Target, a glutaredoxin domain-containing protein from Wallemia ichthyophaga: MSEAESFIDSMLSHHLIAVVVYSSIPACQAVLDNISLLQIRSKDLVILDLDEFDGEEATELRQYLYKITHRYDMPFVFFRGTDIPSVYGVDKGDFYFSELQQQLYRNGRQ

Starting nanobody, numbered sequentially along the chain: QVQLQESGGGLVQPGGSLRLSCAASGTDIEFNTVGWYRQAPGKERELVASILPLGKTNYAESVEGRFTISRDNVKNTLYLQMNSLKPEDTAMYYCRDKNFGSWGQGTQVTVSS

Here is the predicted structure of the unmutated complex.
Amino acid sequence: MSEAESFIDSMLSHHLIAVVVYSSIPACQAVLDNISLLQIRSKDLVILDLDEFDGEEATELRQYLYKITHRYDMPFVFFRGTDIPSVYGVDKGDFYFSELQQQLYRNGRQ
Amino acid sequence: QVQLQESGGGLVQPGGSLRLSCAASGTDIEFNTVGWYRQAPGKERELVASILPLGKTNYAESVEGRFTISRDNVKNTLYLQMNSLKPEDTAMYYCRDKNFGSWGQGTQVTVSS
């Protein structure tokens, strides 16, 4: 297991909500803004910004995200280590927010 | 909520060393980009060093080779080892988590004879 794969697995296992973005993409910022409205405890939320990594590291991380989700579309939002189903692409920012809100409501978390 | 507490500053002669610490709570620094910033009187805050998830480090050109950023994930603590200190390193030093960035009180480093 590569360092990138181990990191992603650990990140997802330690956080209720994990968000993976390119901060340079406006639709990713829209999702981050919506996530902030949910007032998730900082211990329950991790945000991984692939724009911070060099191209080789970012590619390794994205390849593993594809391996586990079968998607390349940004942003990724994970709830309890599983990507939120039927939500794709940056144009779906409001949809991601609604789906996540429903998952948090059903599980009694905010 | 993230809380960051800086410590380890002081008065030191040119050529001396200091080690700064930043105890973090409310976030796991292992999974976040964290860094040290400094602000000298009359100047803007500037990035000194950062460490990314997976351990890559970045340094301001003015400190590269003299300063070393590191972290202890068990203690959830960020460090800055400062060697070969110069008067131009005199500043208030702050640590910050990129995603949950509040500025704390900082710790003063003064390099003077």
């Amino acid at each position: 297991m590569s360092e990138a794969e181990s990191f992603i697995d650990s990140m997802l296992s330690h956080h209720l909500i994990a968000v993976v973005v390119y901060s340079s993409i406006p639709a990713c910022q829209a999702v981050l803004d919506n996530i902030s409205l949910l007032q998730i405890r900082s211990k329950d939320l991790v945000i991984l910004d692939l724009d911070e990594f060099d191209g080789e590291e970012a590619t390794e991380l994205r390849q593993y995200l594809y391996k586990i989700t079968h998607r390349y579309d940004m942003p990724f939002v994970f709830f309890r280590g599983t990507d939120i189903p039927s939500v794709y692409g940056v144009d779906k920012g409001d949809f991601y927010f609604s789906e996540l809100q429903q998952q948090l409501y059903r599980n009694g978390r905010q | 909520q993230v809380q960051l507490q800086e410590s380890g500053g002081g008065l030191v002669q040119p050529g001396g060393s200091l080690r700064l610490s930043c105890a973090a709570s409310g976030t796991d620094i292992e999974f976040n980009t964290v860094g040290w910033y400094r602000q000298a009187p009359g100047k803007e805050r500037e990035l000194v060093a950062s460490i990314l998830p997976l351990g890559k480090t970045n340094y301001a050109e003015s400190v590269e080779g003299r300063f070393t950023i590191s972290r202890d994930n068990v203690k959830n603590t960020l460090y800055l080892q400062m060697n070969s200190l110069k008067p131009e390193d005199t500043a208030m030093y702050y640590c910050r988590d990129k995603n949950f960035g509040s500025w704390g009180q900082g710790t003063q480093v003064t390099v003077s004879s």

Every structure and binding outcome here is a computational prediction, and nothing has been measured.

## Variant 1

P53T. Predicted outcome: a large loss of affinity. In the starting design, the binder's CDR2 proline rests against a hydrophobic patch of target F7, L48 and F53. Threonine keeps F7 and L48 but loses F53, and neighbouring binder L54 comes away from target E3. Proline's nonpolar ring probably both fits the patch and holds the loop in shape. The starting design remains the incumbent.

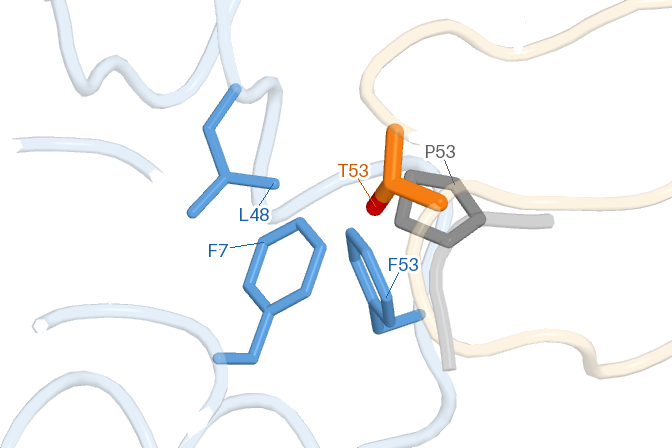
P53T beside target F7, L48 and F53, with the old side chain gray, the new one orange and target residues blue. Here and below, any dashes link polar atoms that lie close in one sampled model; only those that persist from model to model count as bonds in the text.

## Variant 2

With T33K+K98N+F100M, the binder is predicted to bind far less avidly. In CDR1, lysine turns T33's hydrogen bond to target E52 into a salt bridge. In CDR3, N98 gives up salt bridges to target D49 and E52, while M100 only grazes target S42, where phenylalanine lay against S42 and L45. Binder F31 also loses target H14. New CDR2 contacts with target D54 and E57 apparently fail to compensate, and no single mutation can be blamed.

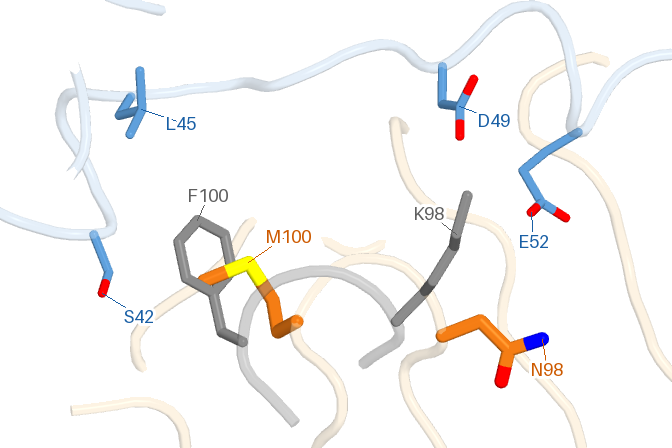
K98N and F100M near target S42, L45, D49 and E52.

## Variant 3

As for N58S+K98L+N99Q, the binder ends up with about the same predicted affinity. Neither residue at binder position 58 steadily touches the target. L98 forfeits the salt bridges, and binder F100 loses target L45. The longer Q99 keeps the hydrogen bond to the backbone of target I47, adds one to that of L45, and lies along V46 and I47. Gains may offset losses, or the salt bridges may be worth little. The incumbent stands.

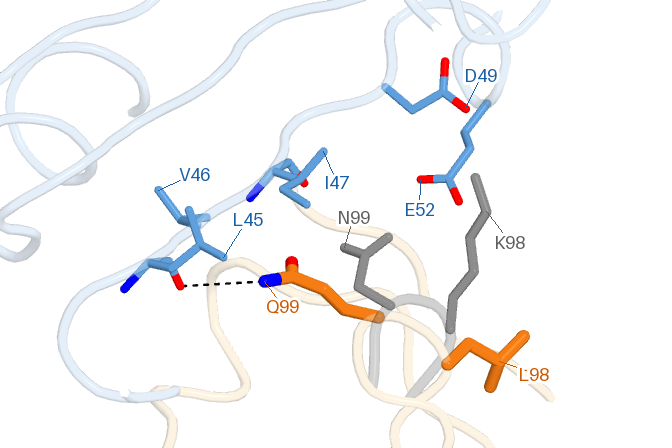
N99Q and K98L with target L45, V46, I47, D49 and E52.

## Variant 4

Our model estimates that N99Y leaves binding essentially unchanged. The CDR3 asparagine hydrogen-bonds to the backbone of target I47, whereas tyrosine packs against that residue. Either kind of contact seems acceptable here, and the incumbent keeps N99.

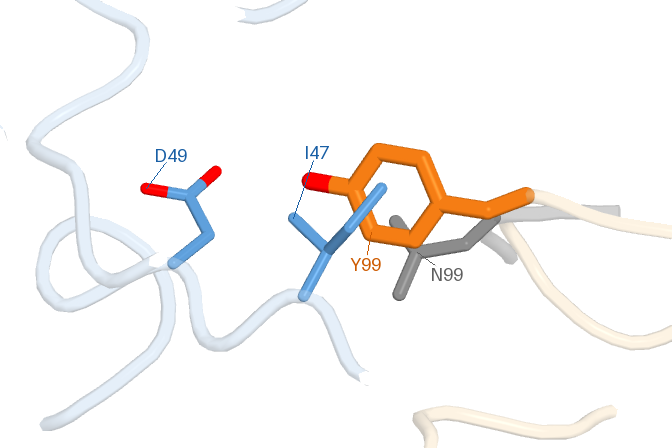
N99Y next to target I47 and D49.

## Variant 5

P53L+K56G+N99Y. Predicted outcome: a large loss of affinity. The variant cannot be placed reliably on the target, so its contacts are unknown. N99Y is tolerated alone, and binder K56 only skims target D54 and E57. Suspicion falls on removing the proline from its hydrophobic patch, although glycine could also loosen CDR2.

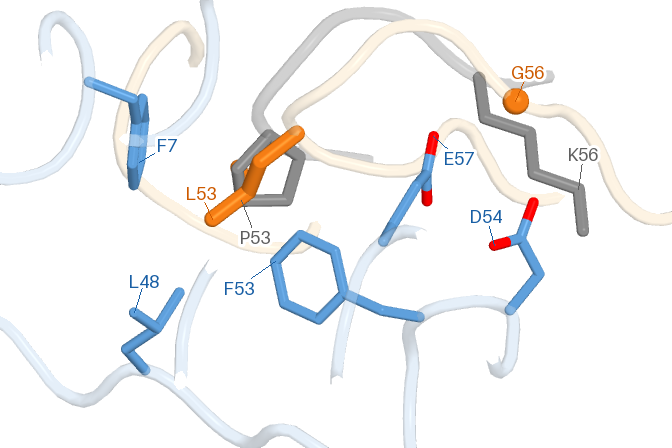
P53L and K56G near target F7, L48, F53, D54 and E57.

## Variant 6

With F31T+L54R+N99L, the binder is expected to hold the target far less tightly, and no dependable pose emerges. In the incumbent, CDR1's F31 spreads over target F7, S10, M11, H14 and H15, while L54 meets target E3, F7 and L61. Shrinking the first and putting a charge on the second could undermine packing around F7. N99L also removes the amide that bonds to the target backbone, and the effects cannot be separated.

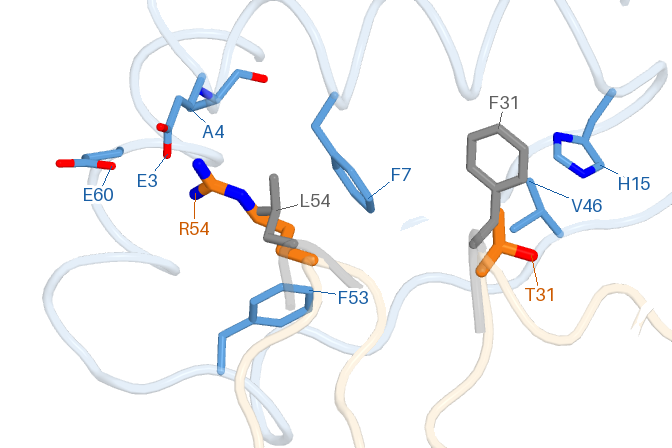
F31T and L54R among target residues including E3, F7, H15 and F53.

## Variant 7

As for G26K+F31I, the binder ends up binding much worse in the prediction, again without a trustworthy pose. CDR1's G26 normally hydrogen-bonds through its backbone to target S42, and a lysine there might be repelled by the adjacent target K43. Isoleucine preserves the hydrophobicity of binder position 31 but lacks a broad, flat ring. Either change could be responsible.

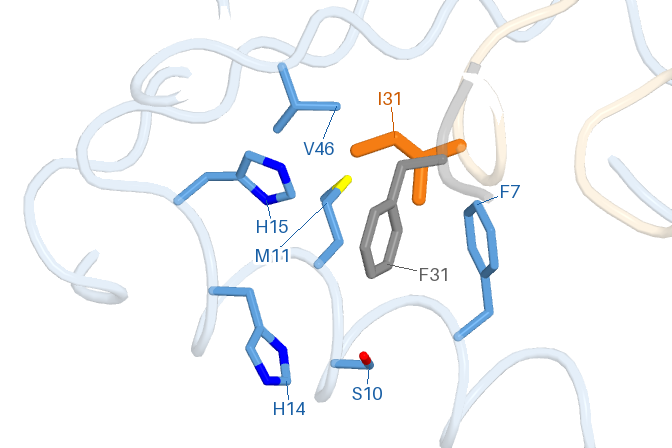
F31I with target F7, S10, M11, H14, H15 and V46.

## Variant 8

Our model estimates that D28E boosts binding. The CDR1 aspartate hardly reaches target H15. Glutamate, one methylene longer, hydrogen-bonds to target H14 and packs against it. The charge is unchanged, so the benefit probably comes from reaching this histidine on the target's helix. This variant becomes the incumbent.

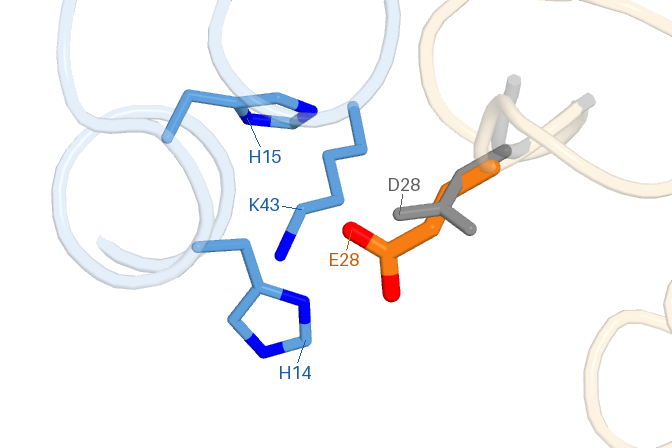
D28E near target H14, H15 and K43.

## Variant 9

L54Y. Predicted outcome: loss of affinity. Tyrosine retains the CDR2 leucine's contacts with target E3, F7 and L61, adds A4 and F53, and hydrogen-bonds to the backbone of A4. These contacts do not explain the loss. The larger ring may crowd the site, or burying its hydroxyl may be costly. L54 stays.

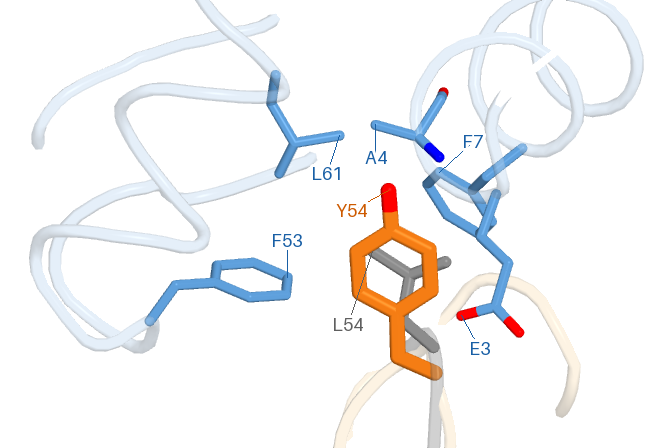
L54Y with target E3, A4, F7, F53 and L61.

## Variant 10

With G26N+L52I, the binder is predicted to bind more avidly. The mutated positions keep their partners: the backbone at 26 hydrogen-bonds with target S42 and K43, and the CDR2 side chain at 52 sits against target E52 and F53. Elsewhere, the backbone of framework residue V2 gains a hydrogen bond to target S42, and binder L54 picks up target F53. The loops may be settling into a better fit, though neither mutation can claim sole credit. Both join the incumbent.

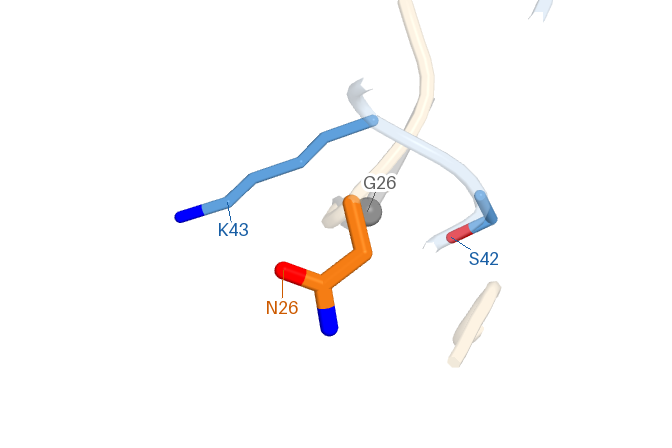
G26N beside target S42 and K43.

## Variant 11

As for P53F+K98Y+F100Q, the binder ends up with far weaker predicted binding and no reliable placement. The variant exchanges the compact proline for a bulky ring, removes the charge facing target D49 and E52, and puts a polar amide where F100 meets target S42 and L45. Since K98 can be replaced in variant 3, the other changes are likelier causes.

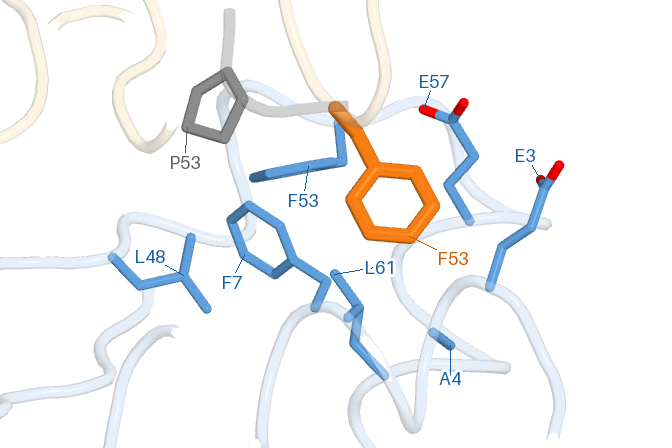
Binder mutation P53F among target residues including F7, L48 and F53.

## Variant 12

Our model estimates that E28H+P53W sharply diminishes binding. There is no credible complex to inspect. Histidine replaces the glutamate that reaches target H14, and tryptophan may be too large for the proline's place against target F7, L48 and F53. Together with the leucine and phenylalanine variants, this suggests that hydrophobicity alone is insufficient at binder position 53.

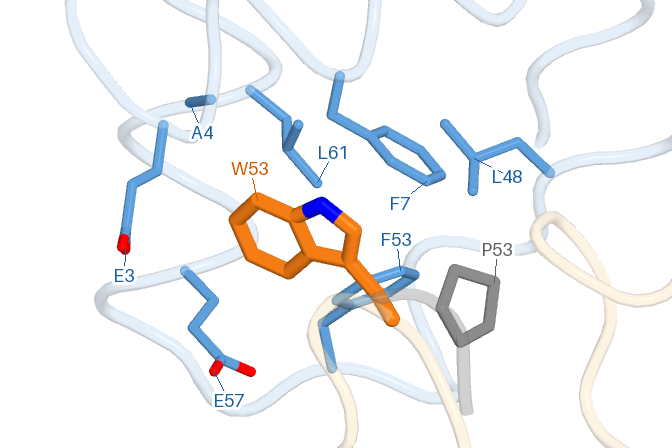
P53W among target residues including F7, L48, F53 and L61.

## Variant 13

N26D. Predicted outcome: no appreciable change in affinity. Aspartate makes the same backbone hydrogen bonds with target S42 and K43, as suits a contact that depends on the main chain. Its negative charge brings no evident benefit. Binder N99 also loses its bond to the backbone of target I47, with no net penalty. The incumbent keeps N26.

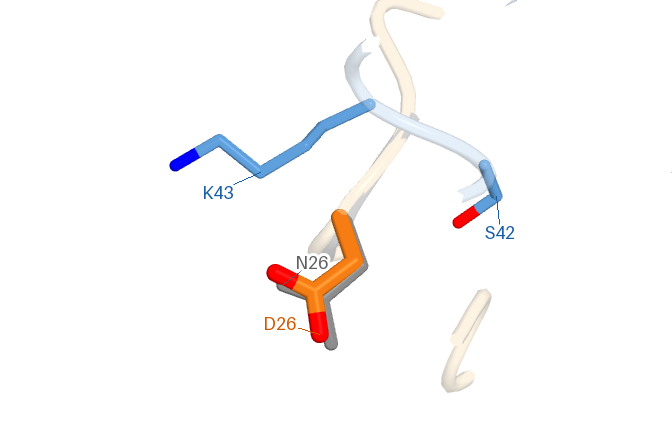
N26D beside target S42 and K43.

## Variant 14

With F31Y+T33H, the binder is expected to bind about as before. Y31 still covers target F7, S10, M11 and H15, adds V46, and hydrogen-bonds to S10 and H14, though it no longer packs against H14. Like threonine, H33 touches and hydrogen-bonds to target E52, but binder K98 loses its salt bridge there. Keeping an aromatic ring at 31 plausibly preserves the fit. Neither mutation is carried forward.

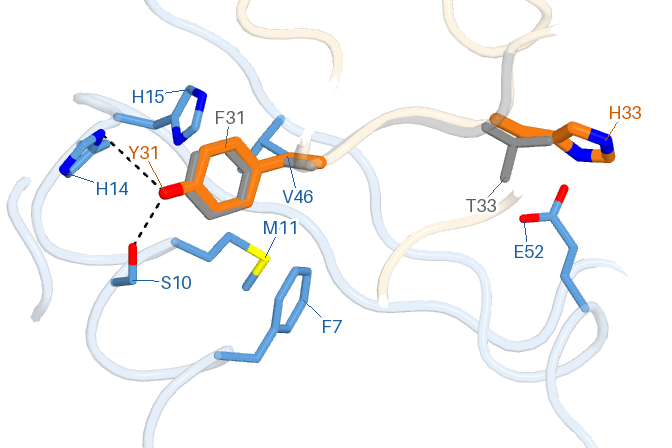
F31Y and T33H with target residues including F7, S10, H14 and E52.

## Variant 15

As for P53E+L54V+F100L, the binder ends up binding far worse in the model, which finds no convincing pose. Glutamate would bring a charge onto the hydrophobic patch, in a region already rich in acidic target residues. Valine shortens the side chain that spans target E3, F7, F53 and L61, and leucine removes the ring beside target L45. Any of these could contribute.

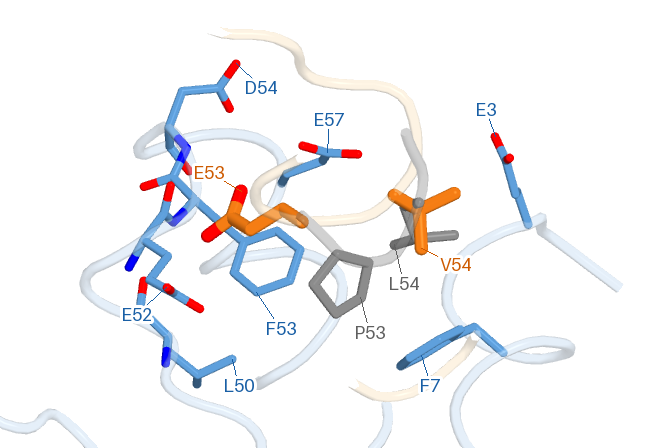
L54V and P53E, laid onto the earlier design's pose, near target E3, F7, E52, F53 and D54.

## Variant 16

Our model estimates that L54Y, now on the incumbent carrying N26 and I52, diminishes binding. Leucine already reaches target F53 here, so tyrosine adds only contact with target A4 and a hydrogen bond to its backbone. The cause is again not apparent from the contacts, but leucine is preferred in both backgrounds.

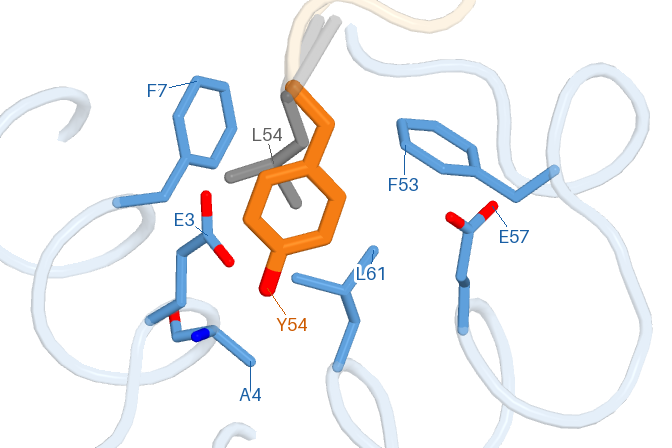
L54Y with target E3, A4, F7, F53, E57 and L61.

## Variant 17

E28L+N58K+N99T. Predicted outcome: gain of affinity. L28 still leans on target H14, without glutamate's hydrogen bond. K58, like the asparagine before it, has no lasting target contact. T99 drops the bond to the backbone of target I47 and only brushes that residue. The contacts leave the gain unexplained, although leucine may cover H14 at a lower desolvation cost than glutamate. All three mutations pass into the new incumbent.

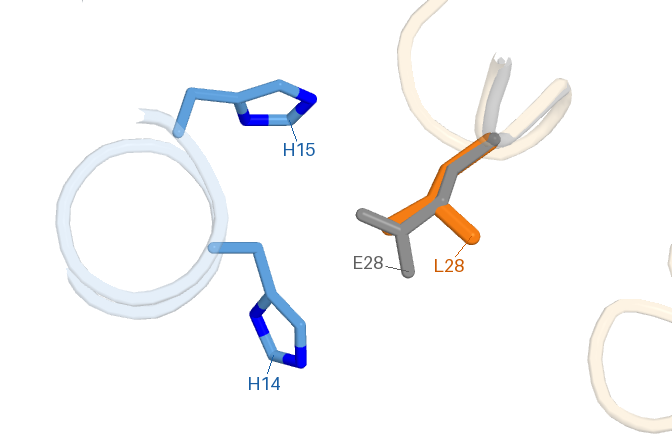
E28L beside target H14 and H15.

## Variant 18

With L28Y+F31T, the binder is predicted to bind much less avidly. Y28 leaves target H14 for K43. The small T31 touches target F7 and V46 but abandons S10, M11 and H15, and binder V2 loses its backbone bond to target S42. CDR1 thus releases most of its hold on the helix, a likely reason for the drop, though the mutations share the blame in unknown proportions.

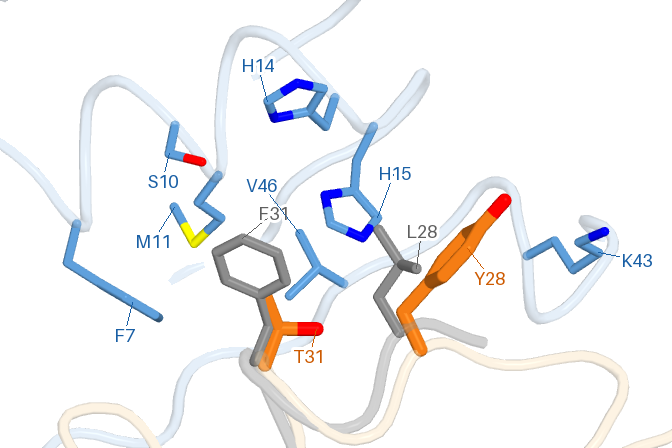
F31T and L28Y with target residues including F7, M11, H14, K43 and V46.

## Variant 19

As for N26E+K56R, the binder ends up with much poorer predicted binding. E26 packs against and hydrogen-bonds with target S42 and K43, but the bonds made by the binder's backbone at 26 disappear. R56 trades lysine's salt bridge with target D54 for one with E57 and a bond to the backbone of E52. Binder Q1 gains target I40 and R41, while V2 loses S42 and L28 loses H14. The pattern suggests that CDR1 has shifted, though either mutation could be the cause. The incumbent stands.

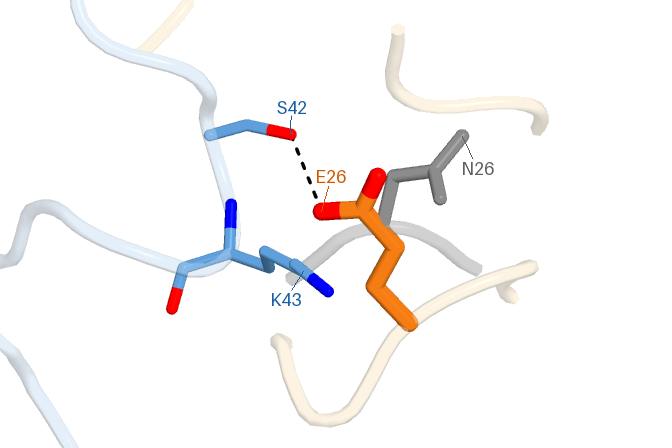
N26E beside target S42 and K43.

## Final design

The best design is variant 17, which differs from the start by G26N+D28L+L52I+N58K+N99T. It is predicted to bind far better than the starting nanobody, with a confidently modelled interface.

Final sequence: QVQLQESGGGLVQPGGSLRLSCAASNTLIEFNTVGWYRQAPGKERELVASIIPLGKTKYAESVEGRFTISRDNVKNTLYLQMNSLKPEDTAMYYCRDKTFGSWGQGTQVTVSS

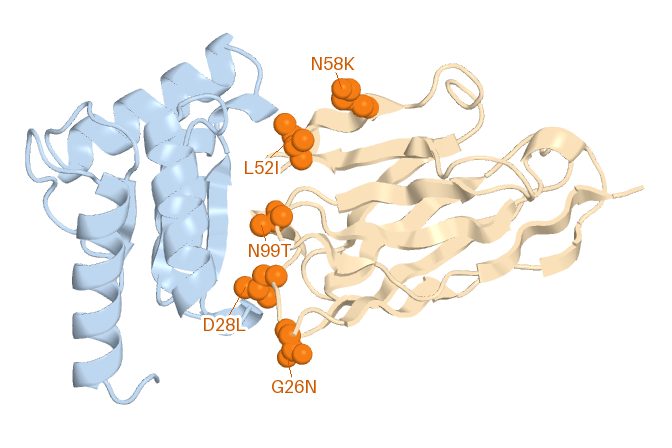
The final complex, with the target pale blue, the binder pale orange and side chains that differ from the start as orange spheres.

## What this target wants

The predictions favor close packing around target F7 from two loops. From CDR1, binder position 31 does best with an aromatic ring, phenylalanine or tyrosine, lying across F7, S10, M11 and H15. From CDR2, they favor proline at 53 against target F7, L48 and F53, and leucine at 54 reaching to L61. Every variant lacking P53 fares far worse, although only threonine is tested alone.

Around that core, the predictions favor a binder side chain at 28 that reaches target H14, such as glutamate or leucine, and asparagine or aspartate at 26, with the backbone bonded to target S42 and K43. Target E52 is met by a hydrogen-bonding residue at binder 33 and an aliphatic one at 52. Binder F100, against target S42 and L45, seems worth keeping, although it is only ever replaced alongside other changes. Position 99 accepts varied side chains, and K98's salt bridges can be given up in at least one combination.

The predictions argue against replacing P53, placing tyrosine at 54 or losing the ring at 31, and more tentatively against long charged side chains at 26. Additional contacts alone are a poor guide, since L54Y makes more of them and is still predicted to bind less well.